Designing a minibinder against a phage tail assembly chaperone

How does a small helical protein grip a surface where oily side chains lie among charged ones? It has to cover the nonpolar patches without stranding nearby charges away from water. That is the problem posed by this site on a phage tail assembly chaperone from Planococcaceae.

Target sequence: MSNLQAFFAQNIEKVGIEKIEVSKRFKEPVLDENGEQVFDENGKPVMQVIKWHFGAIDGEQDTANRKACTKRMPVPGKKGMFMPETDFDQYTLKNAVSTIKFPNLHDAELQKSYGVNGAENLLQKMLLPGELTEVKKITQEVNGFNIGMDELVEEAKN

Starting binder, 63 residues: SFAEFLREHAGTEDPSTLANKLFRRFVDEIEDDEDAAALLDDYDALEDILNEIYQFVRSYMSQ

Modelled complex:
């Protein structure tokens, strides 16, 4: 009885928001204890890098993102049989968008400021290629996709 | 084997393309195996296998 209590939703540690530096190009003003801007000795606002917020998605959201990028393809030479084909680049991009809780990639004015429509397009426009790669990596780590994979990868490389 | 194919192609193809190619090779192999061919009738299982292949390929190429 008491062991099962560890699994109840109200008793488990909730997945929190991870605040991570994605790019130094996104900055916010530093504020003092009164909420007012801090200025340097030259009269310029002191700025700090603003972090992005990542929150894990559930399996339902992950499945929906994957199926949205998956097509049924005929098996060559096998009448009436189908196999899946998935655009994993789009799938991982959808997972990244779903995992990022801040900035709000669905904000219409933010999208307009980059000249795009849609959160996936916005993310690709906002980030350098290496920054996008790192965001996708963070997304997999936050969502637990890397658990148990290191040993299998080492065996395949040998 | 899939490991040998992976080692040969990982430097020249992106993970998405490579995963789908490996999956097609898997499908071709089970077509000829009487005991495994029944898997072709379980589309949802095929989707799960494809996703597992992708997760492995991505991890392989990121290390």

All structures and effects here come from comparing computed models of the interface, not from measurements. Each mutant is made from the parent, the best design so far. Mutations are always in the binder, and residues numbered above 63 belong to the target.

What happens with threonine in place of Ser16, glutamine in place of Glu31 and tryptophan in place of Phe56? Ser16 touches the target's Phe88, Glu31 its Lys78, and Phe56 its Met149, Leu152, Val153 and Ala156. Computed binding goes down sharply. Thr16 and Gln31 keep their neighbours, but Trp56 only grazes Met149. The larger ring may fit this patch poorly, though its effect is not isolated.

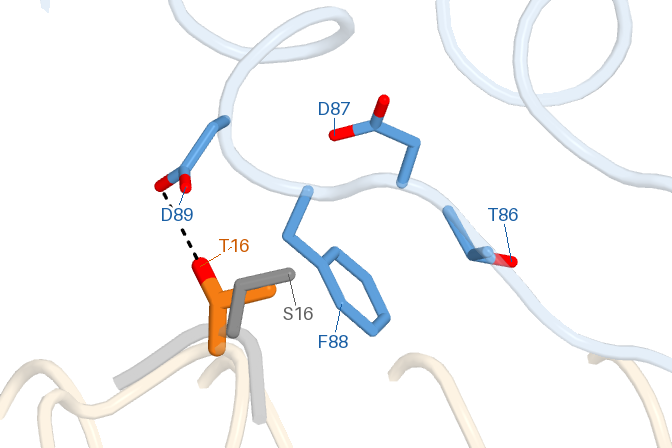
Threonine (orange) in place of Ser16 (gray), with the target's Phe88 and Asp89 among the residues in blue. Dashes in these pictures mark polar contacts in a single prediction; the discussion ignores those that don't recur across predictions.

What about proline in place of Leu40, which rests on the target's Met81? Predicted binding is about the same. Pro40 hardly reaches Met81, but the binder's Leu39 takes up that contact and Asp44 forms a salt bridge with Lys67, perhaps compensating.

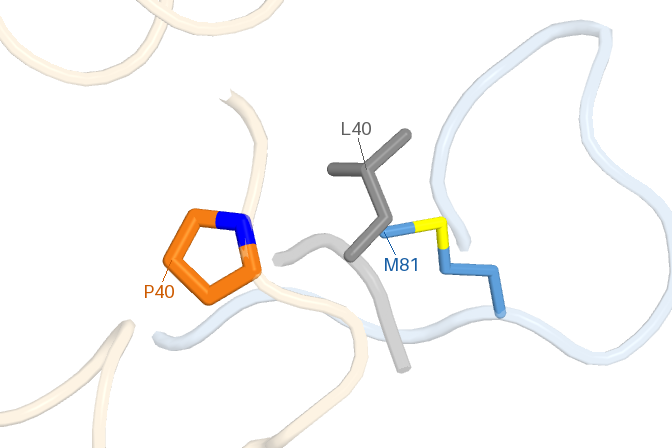
Proline in place of Leu40, beside target Met81.

What follows from aspartate in place of Leu46, serine in place of Asn51 and tyrosine in place of Phe56? The originals touch Pro84, Arg66 and the patch around Leu152, respectively. This mutant is expected to be a much weaker binder. It cannot be placed reliably on the target, so its contacts are unknown. A charge beside nonpolar Pro84 is one possible cost.

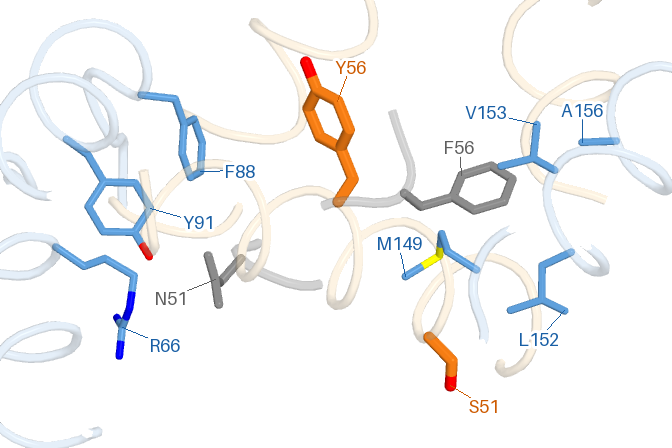
Tyrosine in place of Phe56 and serine in place of Asn51, overlaid on the parent's pose near target Arg66 and Leu152.

How does the binder fare with histidine in place of Asn20, glutamine in place of Leu46 and leucine in place of Arg58? Asn20 hydrogen-bonds to the Thr86 backbone, Leu46 touches Pro84, and Arg58 bonds to Gln140 and the Lys136 backbone. Computed binding holds steady. His20 keeps the backbone bond and adds packing, Gln46 stays on Pro84, and Leu58 leans on Gln140. Gains may offset the lost hydrogen bonds.

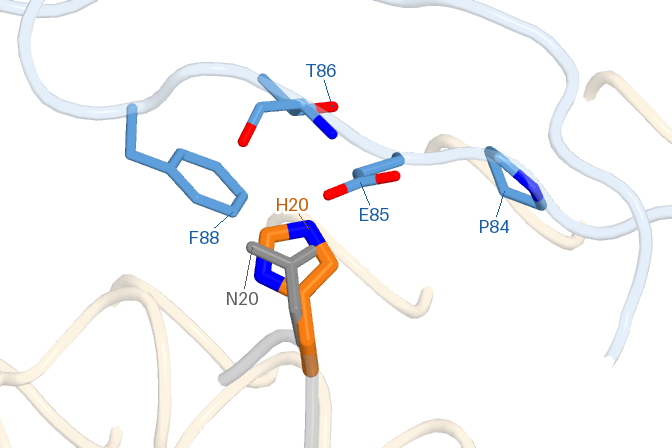
Histidine in place of Asn20, near target Glu85, Thr86 and Phe88.

And with glutamine in place of Asn20, methionine in place of Phe56 and tyrosine in place of Arg58? The old residues meet Thr86, the Leu152 patch and Gln140. Computed binding goes down. Gln20 keeps the backbone bond and Tyr58 lies against Gln140, but Met56 merely brushes Met149. Losing the phenyl ring's broad contact is a plausible cause.

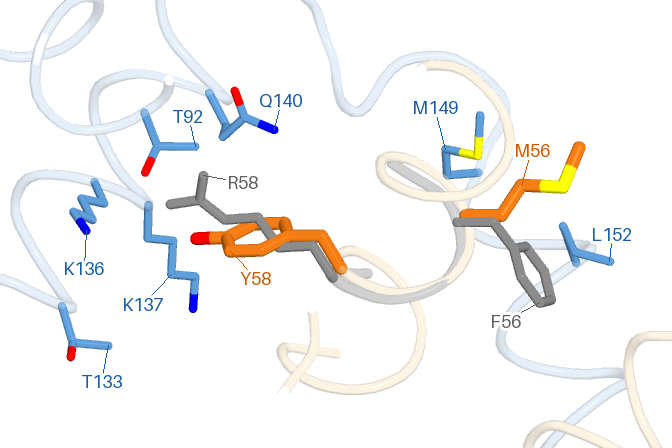
Tyrosine in place of Arg58 and methionine in place of Phe56, near target Gln140 and Met149.

What comes of arginine in place of Asp28, glutamine in place of Arg58 and asparagine in place of Gln63? Asp28 has no lasting target contact, Arg58 bonds to Lys136 and Gln140, and Gln63 meets Asp150, Val153 and Lys157. Predicted binding barely moves. Arg28 stays free, Gln58 makes only faint contact, and Asn63 keeps just a backbone bond to Lys157. The lost polar contacts seem to contribute little.

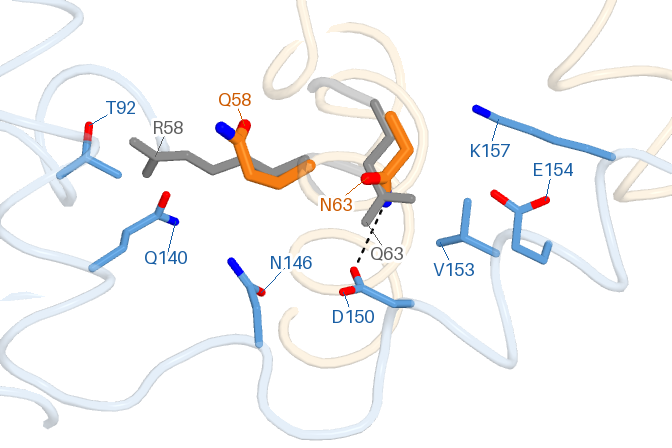
Asparagine in place of Gln63 and glutamine in place of Arg58, near target Gln140, Asp150 and Lys157.

What does alanine in place of Ser59 do? The serine sits against the target's Met149. The mutant is expected to be a stronger binder and becomes the parent. Ala59 keeps that contact, although Phe56 loses its own with Met149. Alanine probably suits the oily neighbour better than a hydroxyl does, and it also favors the helix it sits in.

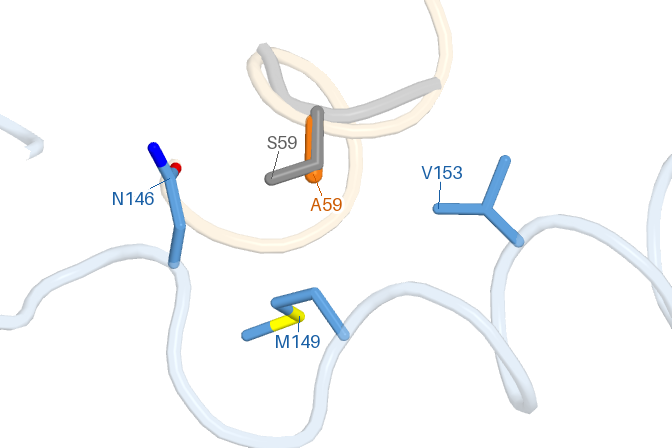
Alanine in place of Ser59, near target Met149 and Val153.

What about phenylalanine in place of Tyr54, whose ring lies on the target's Phe88 and Thr92? Computed binding is essentially unchanged. Phe54 keeps both contacts and adds Tyr91, suggesting that the hydroxyl is dispensable.

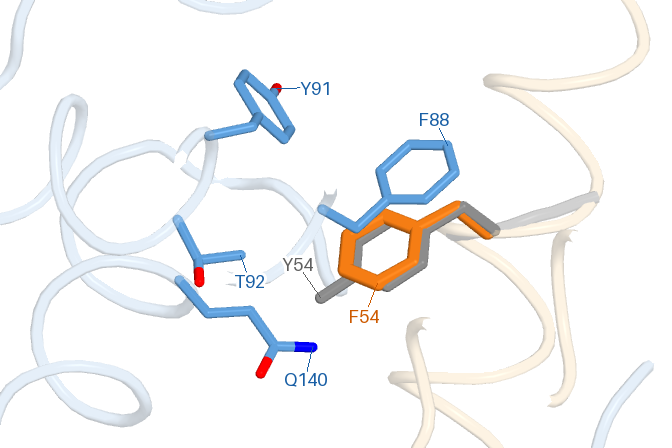
Phenylalanine in place of Tyr54, near target Phe88, Tyr91 and Thr92.

What happens with serine in place of Asn20, tyrosine in place of Leu46 and isoleucine in place of Tyr54? Asn20 bonds to Thr86, Leu46 touches Met83 and Pro84, and Tyr54 covers Phe88 and Thr92. Computed binding goes down steeply. No dependable bound arrangement emerges, so contacts cannot explain the drop. Crowding at position 46 or losing the ring at 54 could contribute.

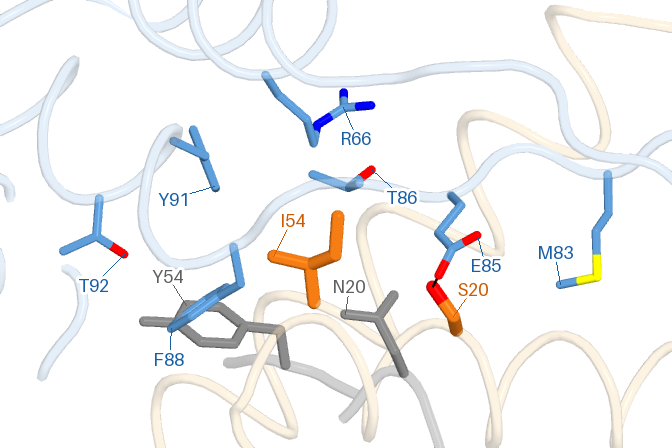
Isoleucine in place of Tyr54 and serine in place of Asn20, with target Thr86, Phe88 and Thr92.

How does valine in place of Ala3 fare? This first-helix alanine has no regular partner on the target. Predicted binding stays level. Val3 reaches Ala156, apparently too peripheral a contact to matter.

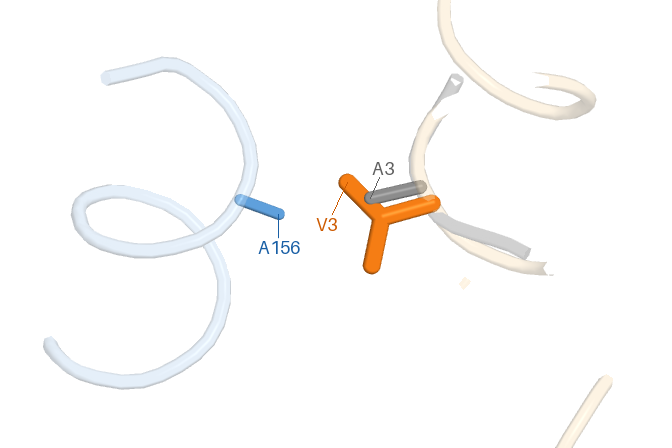
Valine in place of Ala3, beside target Ala156.

What does tryptophan in place of Leu40 do? The leucine touches the target's Met81. Computed binding is much as before. Trp40 spans Val75 and Met81 and salt bridges appear elsewhere, while Leu46 leaves Met83 and Gln63 loses its bond to Lys157. These changes may cancel.

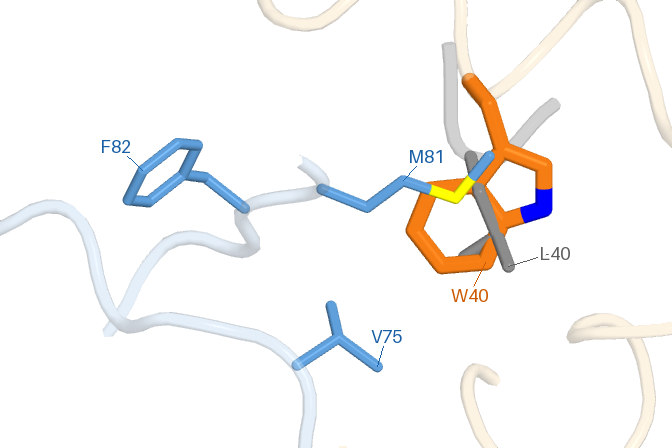
Tryptophan in place of Leu40, near target Val75 and Met81.

And glutamate in place of Ala3, which makes no steady contact? The mutant is expected to bind about as well as the parent. Glu3 touches the target's Ala156 as valine does, which suggests a tolerant position.

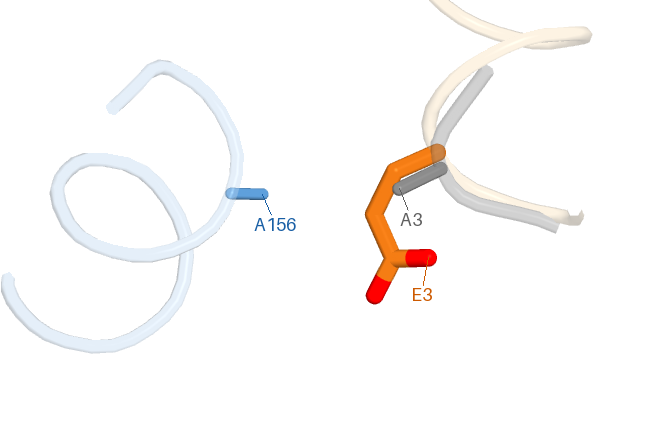
Glutamate in place of Ala3, beside target Ala156.

What follows from phenylalanine in place of Gln63? This terminal glutamine meets the target's Asp150, Val153 and Lys157. Predicted binding shows no real change. Phe63 settles on Asn146 and Met149 instead, seemingly an even trade.

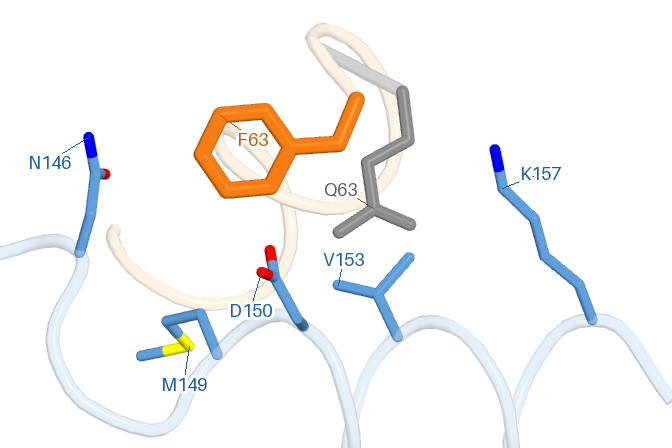
Phenylalanine in place of Gln63, near target Asn146, Met149 and Asp150.

What comes of methionine in place of Glu47, leucine in place of Asn51 and asparagine in place of Gln63? Glu47 forms salt bridges with Arg66 and Lys67 and touches Pro84, Asn51 lies against Arg66, and Gln63 bonds to Asp150 and Lys157. Computed binding goes up, and this mutant, still carrying Ala59, becomes the parent.

Met47 packs against Arg66, Lys67, Thr70 and Pro84, and its backbone bonds to Arg66. Leu51 touches Arg66 and Tyr91, while Asn63 keeps Val153 and Lys157. The binder's Asp48 now pairs with Arg66. The nonpolar side chains probably cover the carbon stems of the target's basic residues while Asp48 supplies a countercharge, though no single mutation can be credited.

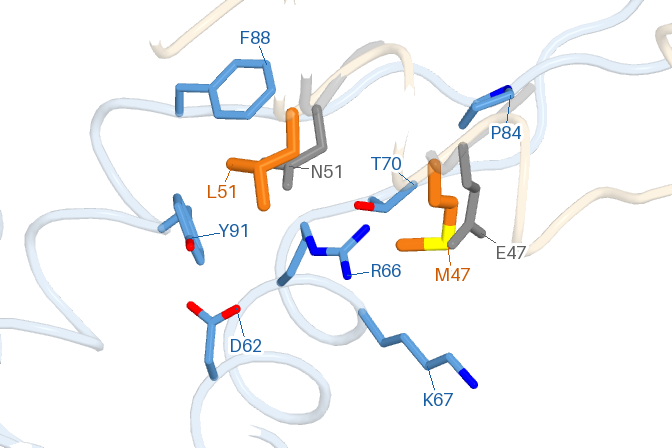
Methionine in place of Glu47 and leucine in place of Asn51, near target Arg66, Lys67, Pro84 and Tyr91.

What about methionine in place of Phe23, tyrosine in place of Ile30 and tyrosine in place of Asn63? Phe23 covers Met83 and Pro84, Ile30 has no steady partner, and Asn63 meets Val153 and Lys157. Computed binding stays about level. Met23 keeps both contacts and neither tyrosine engages the target, so methionine appears an adequate substitute at 23.

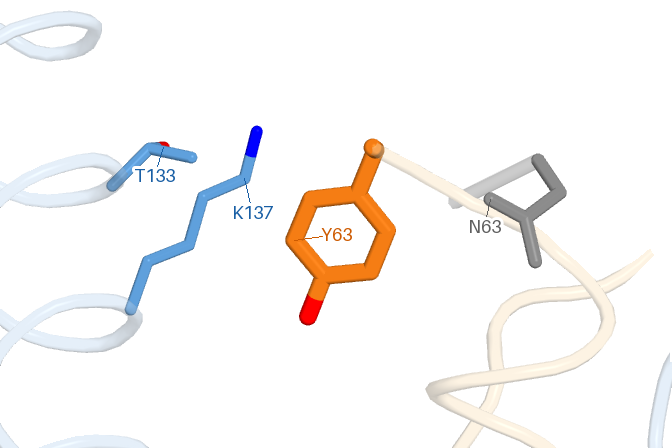
Tyrosine in place of Asn63, with the parent overlaid on the new pose and target Thr133 and Lys137 drawn.

How does the binder fare with valine in place of Ala19, serine in place of Arg58 and asparagine in place of Ala59? Ala19 skims Phe88, Arg58 rests on Gln140, and Ala59 on Met149. The mutant is expected to be a weaker binder. It shifts on the target: Val19 presses on Phe88, while Ser58 and Asn59 only graze Thr133. Bulk at 19 or polarity at 59 may be responsible.

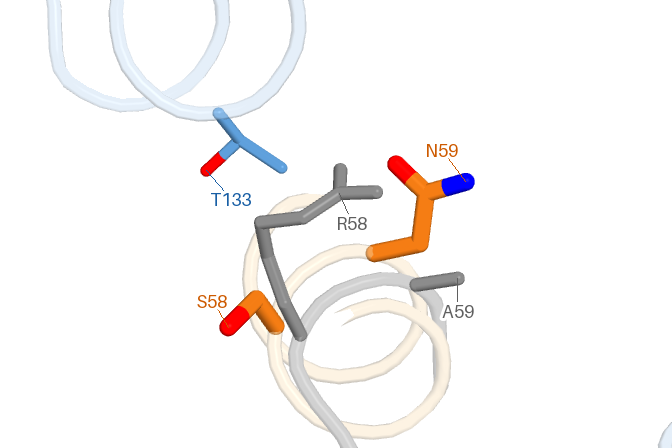
Serine in place of Arg58 and asparagine in place of Ala59, with the parent overlaid on the new pose near target Thr133.

What does leucine in place of Ala36 do? The alanine scarcely reaches the target's Lys78. Predicted binding is about the same. Leu36 contacts Lys78 and Met81, but as at position 40, extra packing on this target loop seems to count for little.

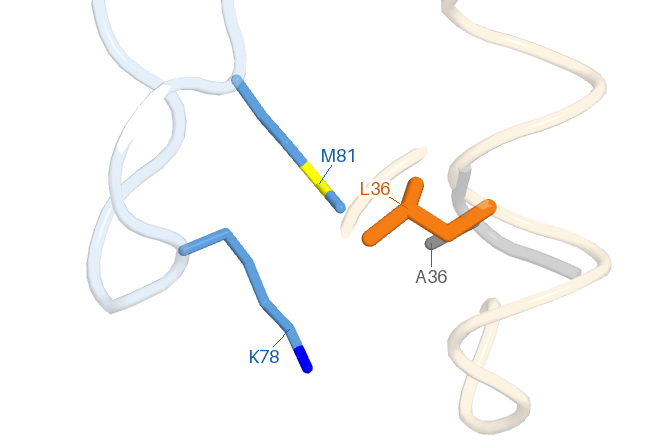
Leucine in place of Ala36, near target Lys78 and Met81.

What happens with tyrosine in place of Ala19, which lightly touches the target's Phe88? Computed binding goes down a long way. Tyr19 lies against Phe88, but the binder's Ser16 loses both its packing there and its hydrogen bond to that backbone. The large ring probably wedges the surfaces apart.

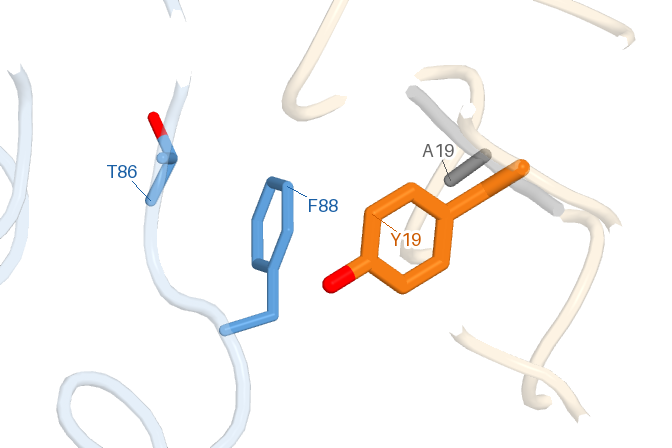
Tyrosine in place of Ala19, near target Thr86 and Phe88.

Which design comes out best? It has methionine in place of Glu47, leucine in place of Asn51, alanine in place of Ser59 and asparagine in place of Gln63. Its interface is modelled with confidence, and it is expected to be a stronger binder than the start.

Final sequence: SFAEFLREHAGTEDPSTLANKLFRRFVDEIEDDEDAAALLDDYDALMDILLEIYQFVRAYMSN

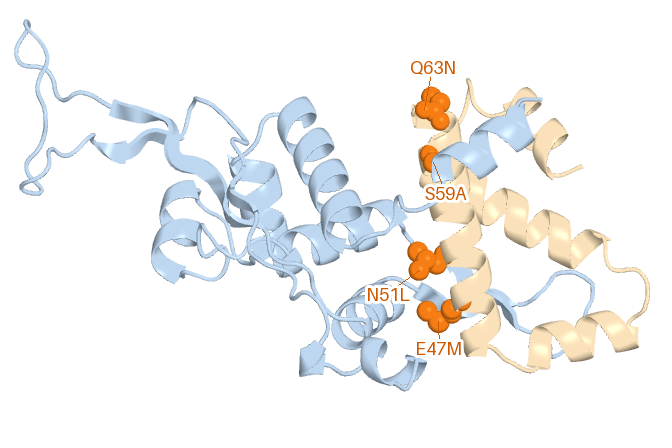
The final complex, with the target pale blue, the binder pale orange and the changed side chains as orange spheres.

What does this target want from a binder? The predictions favor a largely nonpolar face on the binder's fourth helix: Met47 and Leu51 against the target's Arg66, with Asp48 alongside for charge; Tyr43, Leu46 and Leu50 around Pro84; and an aromatic ring at 54 on Phe88. Further along, they favor Phe56, a small Ala59 and Tyr60 on the target helix running from Met149 to Lys157. On the binder's second helix, they favor a small residue at 19, a nonpolar one at 23, and side chains at 16 and 20 that hydrogen-bond to the target's backbone.

The clearest thing to avoid is a bulky residue at 19. Replacing Phe56, putting aspartate or tyrosine at 46, or putting asparagine at 59 also accompanies weaker predicted binding, though these are seen only alongside other mutations. The substitutions tried singly at 3, 36, 40 and 63 make little computed difference.